Side-chain replacements in a minibinder against 14 kDa phosphohistidine phosphatase

The target is the 14 kDa phosphohistidine phosphatase of ray-finned fishes (Actinopterygii).

Target sequence: MCTQTKAAALMANIPQADIDPSGVFKYVLIRVHSREEGDDSEVDIVRGYGWAEYHADIYEKVAEQLERDGHLDCQCIGGGRIKHDPQAKKIHVYGYSMGFGRANHAVTTEKLKVRYPDYEVTWDNEGY

Starting binder sequence: GELSDEEITEEFLRYLRQFLEYALEGRKEEAIELAEQIMEYFDRPLRGERRRRFYRLFRDELDFMERALDYIEEQ

Structure prediction before any mutation:
């Protein structure tokens, strides 16, 4: 018998980092909250994709998917860009979103290090 | 002090007009520097609910600036 809330179970299955396999693309840092009473669960997740024209495109698509069941609530807590060089095994996190502000790139970097443990993952607060 | 909503709106529109002028004149470095100044000027006072309200109010303008910056960076 599971005593875990539905929100907590859903959060456990959300990849904390999902980004395109190569290139330079926009990313957002999304804070996912439980909507369930008495459940203060939350997780921050990284999403970055080259198909996105705006940072909002990424956020809205991801938030729609996660909020669909009514158990989770999302907030964009900033954005930037990621350069993902799989040949060199390097990822660089930088820049900002005009609309959402600069994400905490240190948080993003730590999540990417977990996802890509053999990579050199770096960040700075420069550029766009 | 904290800026009023009117003051924030006037400042943003002033920056937006200047940004557009630099971008249209091909003054890439100046447009990028101004966008960074906009980020610094508004990021601190507009965090939280106030930033969400500002973004909802000026969504189209902010998306336009983001697209213009993409174009400039590609040059």
């Amino acid at each position: 018998m599971c005593t875990q809330t539905k929100a907590a179970a859903l959060m456990a299955n959300i990849p904390q980092a999902d980004i395109d396999p190569s290139g330079v693309f926009k990313y957002v840092l999304i804070r996912v909250h439980s909507r369930e009473e008495g459940d203060d669960s939350e997780v921050d997740i990284v999403r970055g994709y080259g198909w996105a024209e705006y940072h909002a495109d990424i956020y809205e698509k991801v938030a729609e998917q996660l909020e669909r069941d009514g158990h989770l609530d999302c907030q964009c807590i900033g954005g930037g860009r990621i350069k993902h060089d799989p040949q060199a095994k390097k990822i660089h996190v930088y820049g900002y979103s005009m609309g959402f502000g600069r994400a905490n790139h240190a948080v993003t970097t730590e999540k990417l290090k977990v996802r890509y443990p053999d990579y050199e993952v770096t960040w700075d607060n420069e550029g766009y | 002090g904290e800026l009023s909503d009117e003051e924030i709106t006037e400042e943003f529109l002033r920056y937006l007009r200047q940004f557009l002028e630099y971008a249209l004149e091909g003054r890439k470095e100046e447009a990028i520097e101004l966008a960074e100044q906009i980020m610094e000027y508004f990021d601190r006072p507009l965090r939280g609910e106030r930033r969400r309200r500002f973004y909802r109010l000026f969504r189209d303008e902010l998306d336009f600036m983001e697209r213009a910056l993409d174009y400039i960076e590609e040059q």

All structures and binding outcomes here are computed predictions, with no experimental measurement behind them.

Trial 1. Y55→F alters helix 3 of the starting binder, the first baseline, where the tyrosine rests against target loop residues G99 and F100. What the replacement does is reduce predicted binding. The variant cannot be placed on the target with confidence. Since phenylalanine keeps the ring and lacks only the hydroxyl, that group may matter, although the tyrosine shows no hydrogen bond to the target that would explain why.

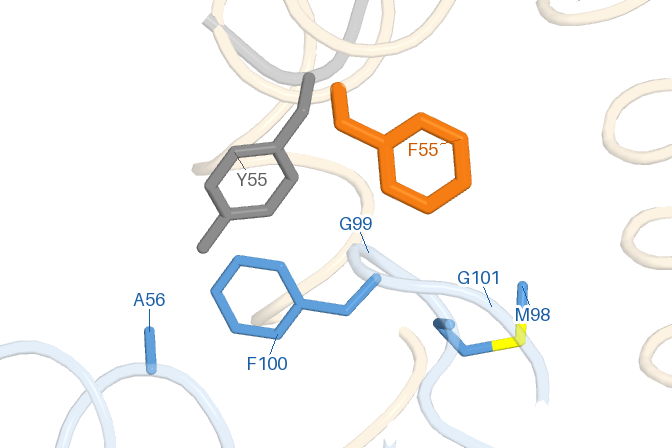
Y55→F is overlaid on the earlier pose near target A56, M98, G99, F100 and G101, with the old side chain in gray, the new one in orange and target residues in blue. Only one of the repeated predictions is pictured each time, with dashes for its possible hydrogen bonds; the text follows the consensus of the predictions, so the two can differ.

Trial 2. R51→K + L69→A + D70→N changes both ends of binder helix 3. R51 lies against target F100 and hydrogen-bonds to its backbone, L69 contacts target Y128, and D70 forms salt bridges with target K26 and R81. Against the target, the combination makes for a much worse predicted binder. No reliable pose emerges. Lysine offers fewer hydrogen-bond donors, alanine less nonpolar surface and asparagine no charge, so any of the three could contribute.

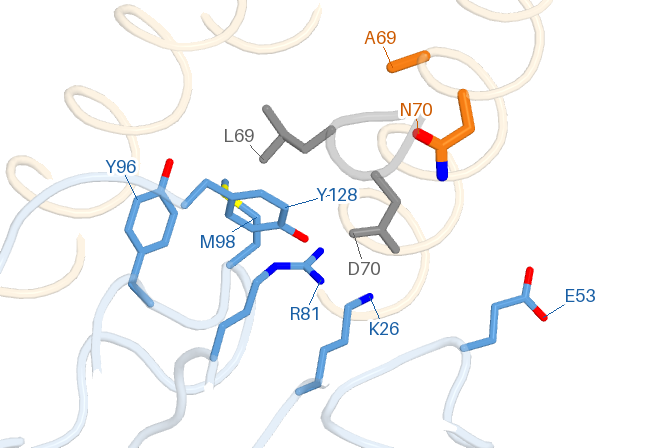
D70→N and L69→A are overlaid on the earlier pose beside target K26, E53, R81, Y96, M98 and Y128.

Trial 3. E36→H + E66→K + R67→K involves binder helices 2 and 3. E36 meets target Y96 through packing and a backbone hydrogen bond, and R67 pairs with target E53. E66 forms a salt bridge with target K26, lies against Y54 and hydrogen-bonds to H55 and Y128. Swapped into the baseline, these changes severely impair predicted binding. The binder's placement becomes uncertain. A positive charge facing target K26 is a plausible cause, but it is not tested separately.

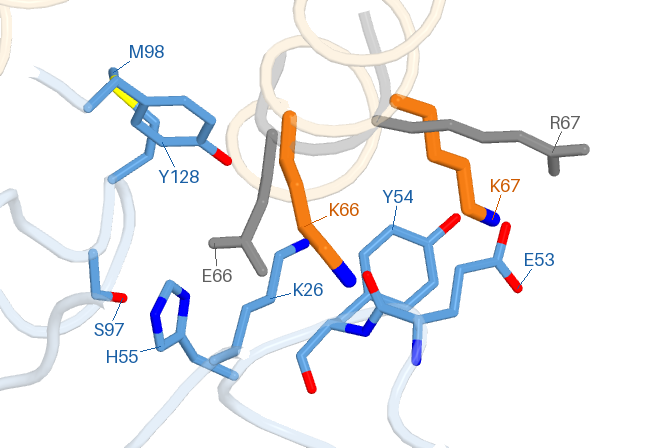
E66→K and R67→K are overlaid on the earlier pose near target K26, E53, Y54, H55, S97, M98 and Y128.

Trial 4. D63→E lengthens an acidic side chain in binder helix 3 that lies against target Y54. Its effect is a large boost in predicted binding, and the variant becomes the baseline. E63 keeps the contact and binder R67 joins it on Y54, while R67 gives up its salt bridge to target E53 and binder R51 its hydrogen bond to target F100. The extra methylene may fit the aromatic ring better, and glutamate also generally suits a helix better than aspartate.

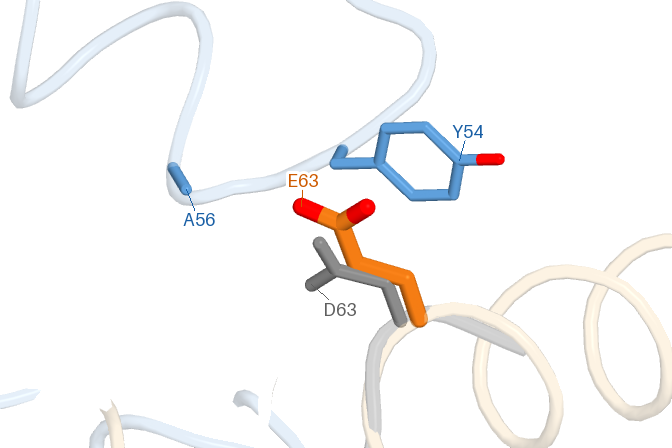
D63→E is shown with target Y54 and A56.

Trial 5. E36→L + R51→Y + Y55→M replaces three binder residues facing the target's Y96–R102 loop. In this baseline E36 contacts target Y96 and pairs with R102, R51 hydrogen-bonds to the target G99 backbone, and Y55 rests on target G99 and F100. Together the replacements make for a far poorer binder in the model. No dependable pose is found. Removing charged groups and an aromatic ring along the same loop probably costs too much, though the individual shares are unknown.

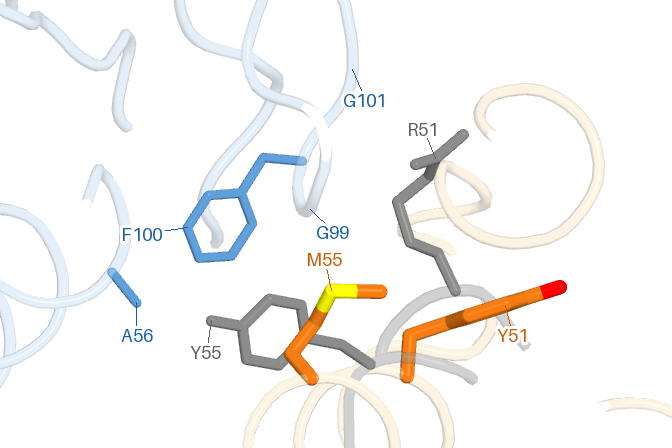
Y55→M and R51→Y are shown with target A56, G99, F100 and G101.

Trial 6. E61→K reverses a charge in binder helix 3, at a position with no persistent target contact. Introduced into the baseline, the change sharply impairs predicted binding. The lysine likewise stays clear of the target, but binder E36 loses its bonds to target Y96 and R102. Target M98 loses binder I38 and gains binder E66 and L69. Direct contacts at position 61 explain nothing, so the effect may pass through the binder's own fold or electrostatics.

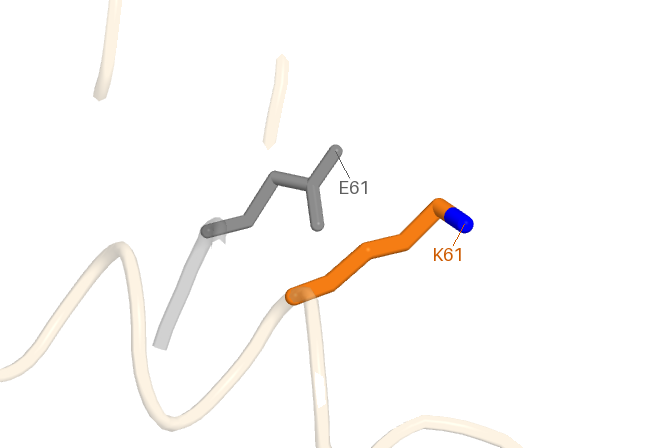
E61→K is shown with no target residue near enough to draw.

Trial 7. R51→L + R52→Y + E61→K alters binder helix 3, where R51 hydrogen-bonds to the target G99 backbone, R52 grazes target Q75, and E61 has no lasting contact. What this set does is reduce predicted binding. L51 settles against target F100 but cannot supply a side-chain hydrogen bond, and neither Y52 nor K61 engages the target steadily. E61→K could account for the decline, although it is milder here than with that replacement alone.

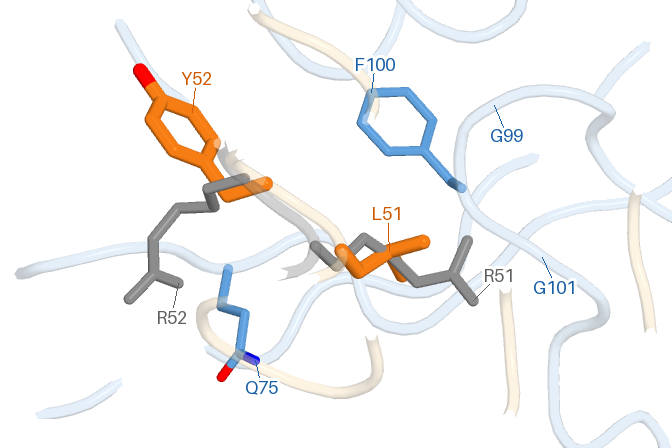
R51→L and R52→Y are shown with target Q75, G99, F100 and G101.

Trial 8. Y41→F + P45→Q + R52→Y combines two binder helix 2 positions that lack steady target contacts with the arginine that brushes target Q75. The combination makes for a better predicted binder, and all three replacements enter the baseline. F41 and Q45 remain off the interface, whereas Y52 lies against target Y59 and F100 and hydrogen-bonds to E60. Binder Y55 shifts from target F100 to A56, and the binder's E40 and L62 lose contact with target R102 and G99, respectively. Either the new aromatic packing or a steadier helix without proline could help, and the trial does not separate them.

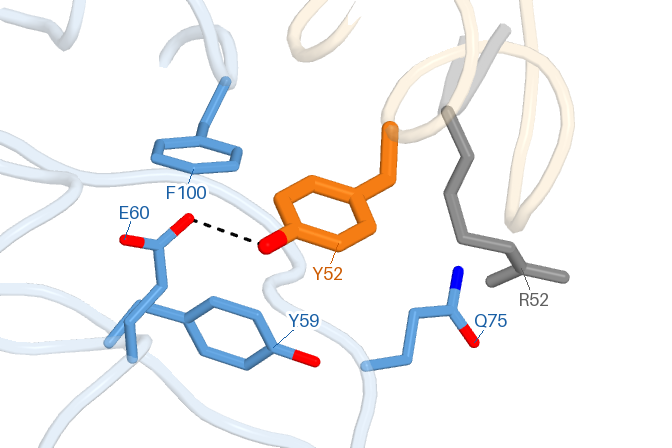
R52→Y is shown with target Y59, E60, Q75 and F100.

Trial 9. D43→T affects a binder helix 2 residue that only skims target G101. Swapped into the baseline, it impairs modelled binding. Threonine's contact is equally marginal. Binder E40 regains target R102, but binder R51 lets go of target G99 and F100, and binder Y52 leaves target Y59. The β-branched side chain may disturb the local backbone and displace these neighbors.

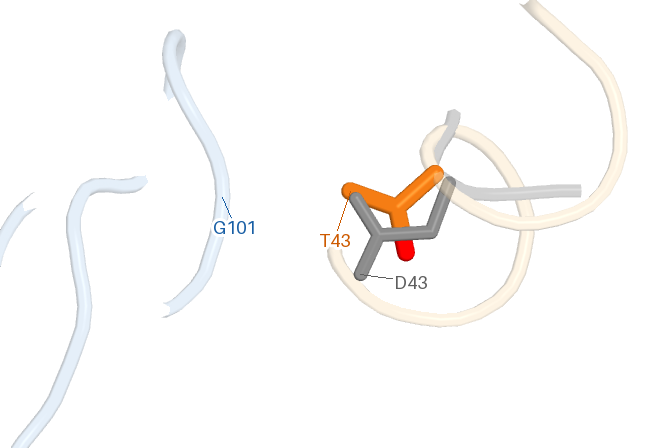
D43→T is shown with target G101.

Trial 10. A35→K + E63→S + L69→I changes binder A35, at the fringe of target Y96 and M98, along with E63 on target Y54 and L69 on target Y128. The result is a steep reduction in predicted binding. The complex has no trustworthy pose. Lysine may crowd the target loop, serine may be too short for Y54, and isoleucine may fit Y128 differently, but none can be singled out.

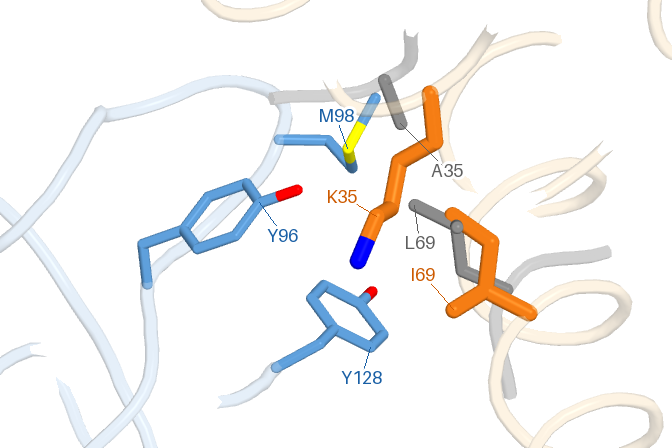
L69→I and A35→K are shown with target Y96, M98 and Y128.

Trial 11. E73→L sits near the end of binder helix 3, where the glutamate just reaches target Y128. Against the target, it makes for an essentially unchanged predicted binder, and the baseline stands. Leucine packs against Y128 and binder Y55 returns to target F100. Meanwhile binder R51 leaves F100, and binder Y52 loses its packing with target Y59 and its bond to E60. The gains and losses may cancel, or this peripheral contact may be worth little.

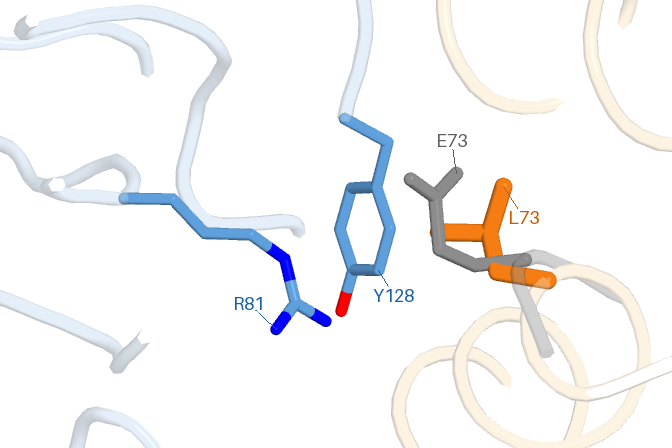
E73→L is shown with target R81 and Y128.

Trial 12. Y52→E replaces the binder tyrosine that contacts target Y59, E60 and F100. Placed in the baseline, the change does not appreciably alter predicted binding, and Y52 is retained. Glutamate merely brushes target Q75, while binder Y55 moves from target A56 back to F100, which binder R51 vacates. The tyrosine's contacts thus appear dispensable, which cautions against crediting them with the gain in trial 8.

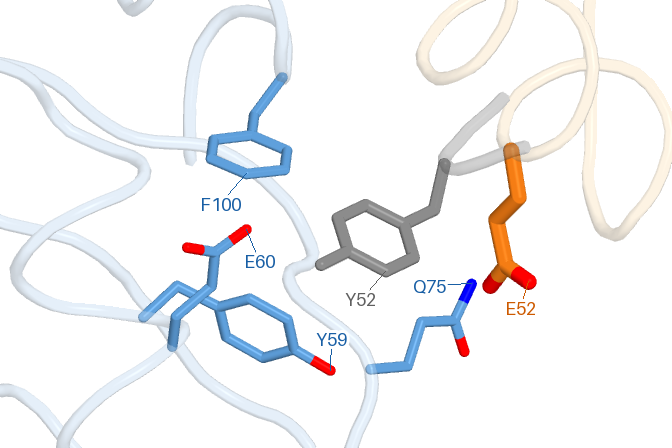
Y52→E is shown with target Y59, E60, Q75 and F100.

Trial 13. E63→I puts a branched nonpolar residue where the binder's glutamate lies against target Y54. What it does is greatly reduce predicted binding. Isoleucine still touches Y54, and binder Y55 and E66 gain packing with target F100 and Y128, respectively. However, binder E36 loses its bonds to target Y96 and R102, and binder Y52 its bond to target E60. Since aspartate also trails glutamate, the position seems to need a long, flexible, polar side chain, with contact alone being insufficient.

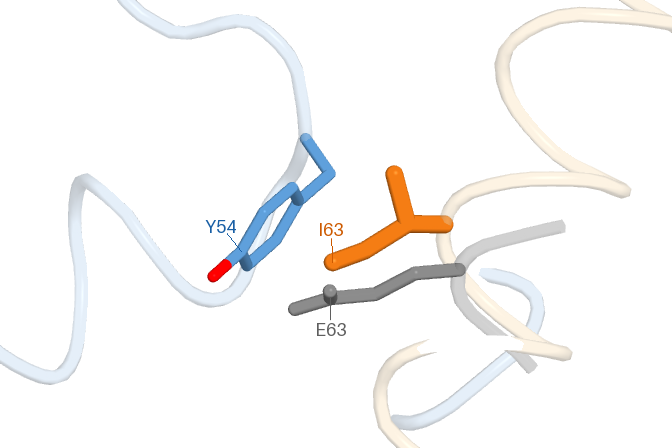
E63→I is shown with target Y54.

Trial 14. I32→V + Y55→F + R59→K makes three conservative changes in the binder. I32 is in slight contact with target Y96, Y55 rests on target A56 and G99, and R59 pairs with target E60. The set makes for a much weaker predicted binder. V32 stays marginal, F55 shifts to target F100 and G101, and K59 fails to hold E60. Binder E36 leaves target Y96 and R102, while binder D43, Y52 and E66 find target R102, I77 and S97, respectively. This suggests a shifted pose, to which Y55→F, unfavorable alone in trial 1, may contribute.

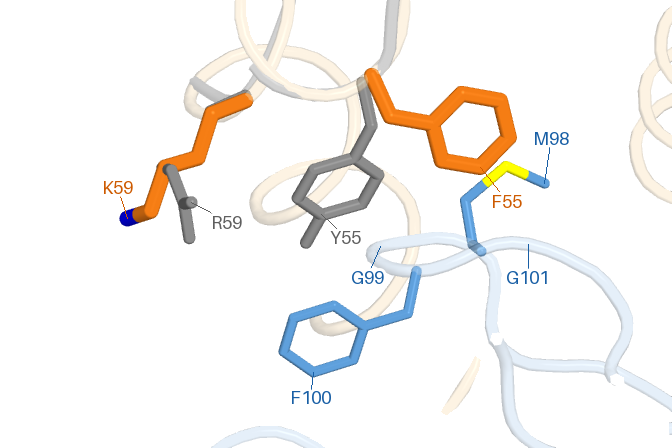
Y55→F and R59→K are shown near target M98, G99, F100 and G101, with the old binder overlaid on the new pose.

Trial 15. F42→L shrinks a binder helix 2 side chain at the edge of target M98. Swapped into the baseline, the change boosts predicted binding and is carried forward. Leucine's own contact with M98 is just as slight, but binder E40 recovers its salt bridge to target R102 and binder E66 its backbone hydrogen bond to target Y128. The benefit is probably indirect, with the smaller residue perhaps letting both helices seat better.

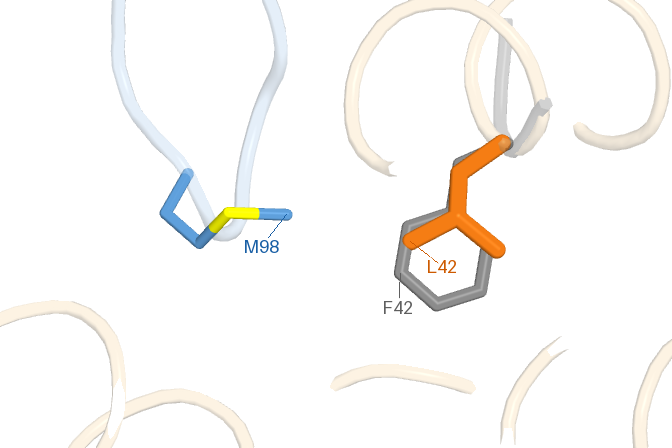
F42→L is shown with target M98.

Trial 16. Y52→N + E63→Y + E66→D spans binder helix 3. Y52 contacts target Y59, E60 and F100, E63 lies on target Y54, and E66 engages target K26, Y54, H55 and Y128. Their joint effect is to cut predicted binding heavily. N52 only grazes target Q75, Y63 moves to target A56, and D66 touches target M98 and bonds to Y128 but misses K26 and H55. Binder E36 and E40 also lose target R102. Given the tolerance at position 52 in trial 12, the two glutamate replacements are the likelier causes.

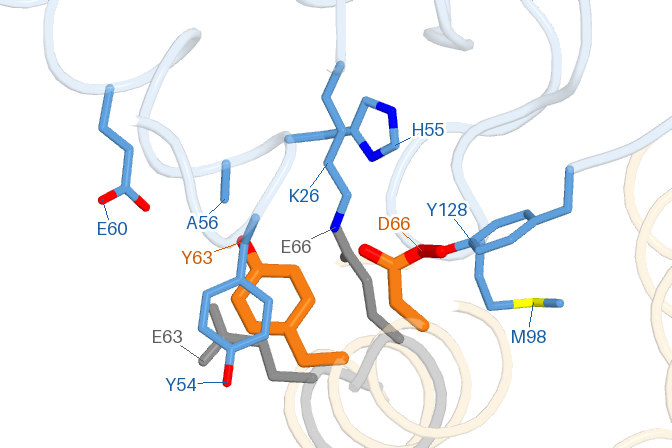
E66→D and E63→Y are shown with target K26, Y54, H55, A56, E60, M98 and Y128.

Trial 17. L62→A trims a binder helix 3 leucine that sits against target M98. It makes for a far worse predicted binder. Alanine scarcely reaches target M98 and G99, and binder I38 also slips off M98. Binder E66 gains packing with target H55, but its backbone bond to target Y128 disappears, as does the Y128 bond of binder D70. Leucine's bulk probably completes a hydrophobic pocket around the methionine that positions the surrounding polar contacts.

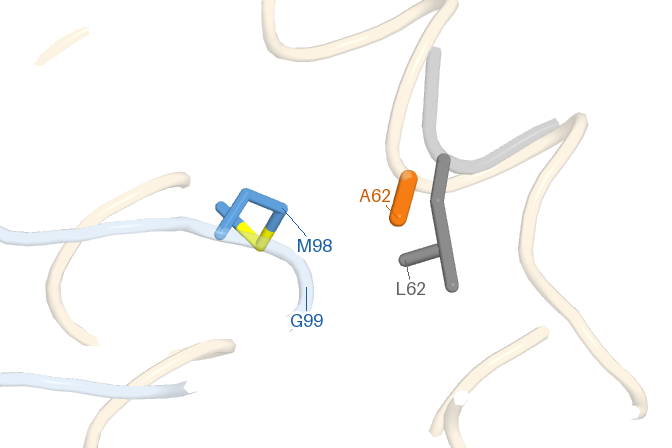
L62→A is shown with target M98 and G99.

Trial 18. D70→S replaces the binder aspartate that pairs with target K26 and R81 and hydrogen-bonds to Y128. Introduced into the baseline, it impairs predicted binding. Serine keeps only a hydrogen bond to R81. Binder E66 moves against target M98 and Y128, losing its K26 packing and hydrogen bonds to H55 and Y128. A neutral hydroxyl apparently cannot stand in for a carboxylate at this basic patch.

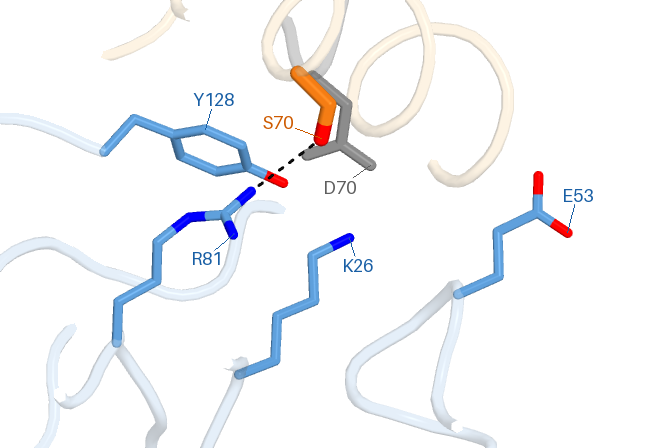
D70→S is shown with target K26, E53, R81 and Y128.

The best design overall is that of trial 15, carrying Y41→F + F42→L + P45→Q + R52→Y + D63→E. It is predicted to bind far better than the starting binder, with a confidently modelled interface.

Final binder sequence: GELSDEEITEEFLRYLRQFLEYALEGRKEEAIELAEQIMEFLDRQLRGERRYRFYRLFRDELEFMERALDYIEEQ

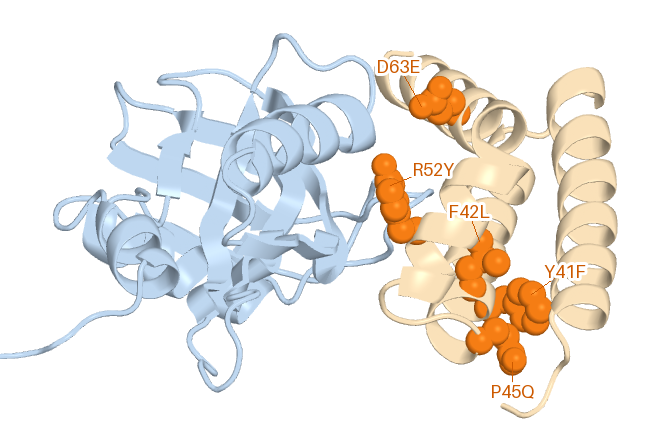
The final complex is shown with the target in pale blue, the binder in pale orange and side chains that differ from the start as orange spheres.

The predictions favor a binder that encloses target M98 with sizeable nonpolar side chains, here I38, M39, L62 and M65, with the evidence strongest for L62. Around this center they favor acidic groups: binder E36 and E40 toward target R102, E66 toward target K26 and H55, and D70 toward target K26 and R81. Of these, only D70 is tested alone. Against target Y54, glutamate at binder position 63 is strongly preferred to aspartate or isoleucine. Binder position 55 prefers tyrosine to phenylalanine beside target G99, and position 42 prefers leucine to phenylalanine. Binder R51, R59 and L69, facing target G99 and F100, E60, and Y128, respectively, seem worth keeping, although they are changed only in combinations.

Binder positions 52 and 73 tolerate the single replacements tried, and their extra packing brings no clear predicted gain. The predictions disfavor shrinking binder L62, neutralizing D70, and placing threonine at position 43 or lysine at position 61, even though those last two sites make little or no contact with the target.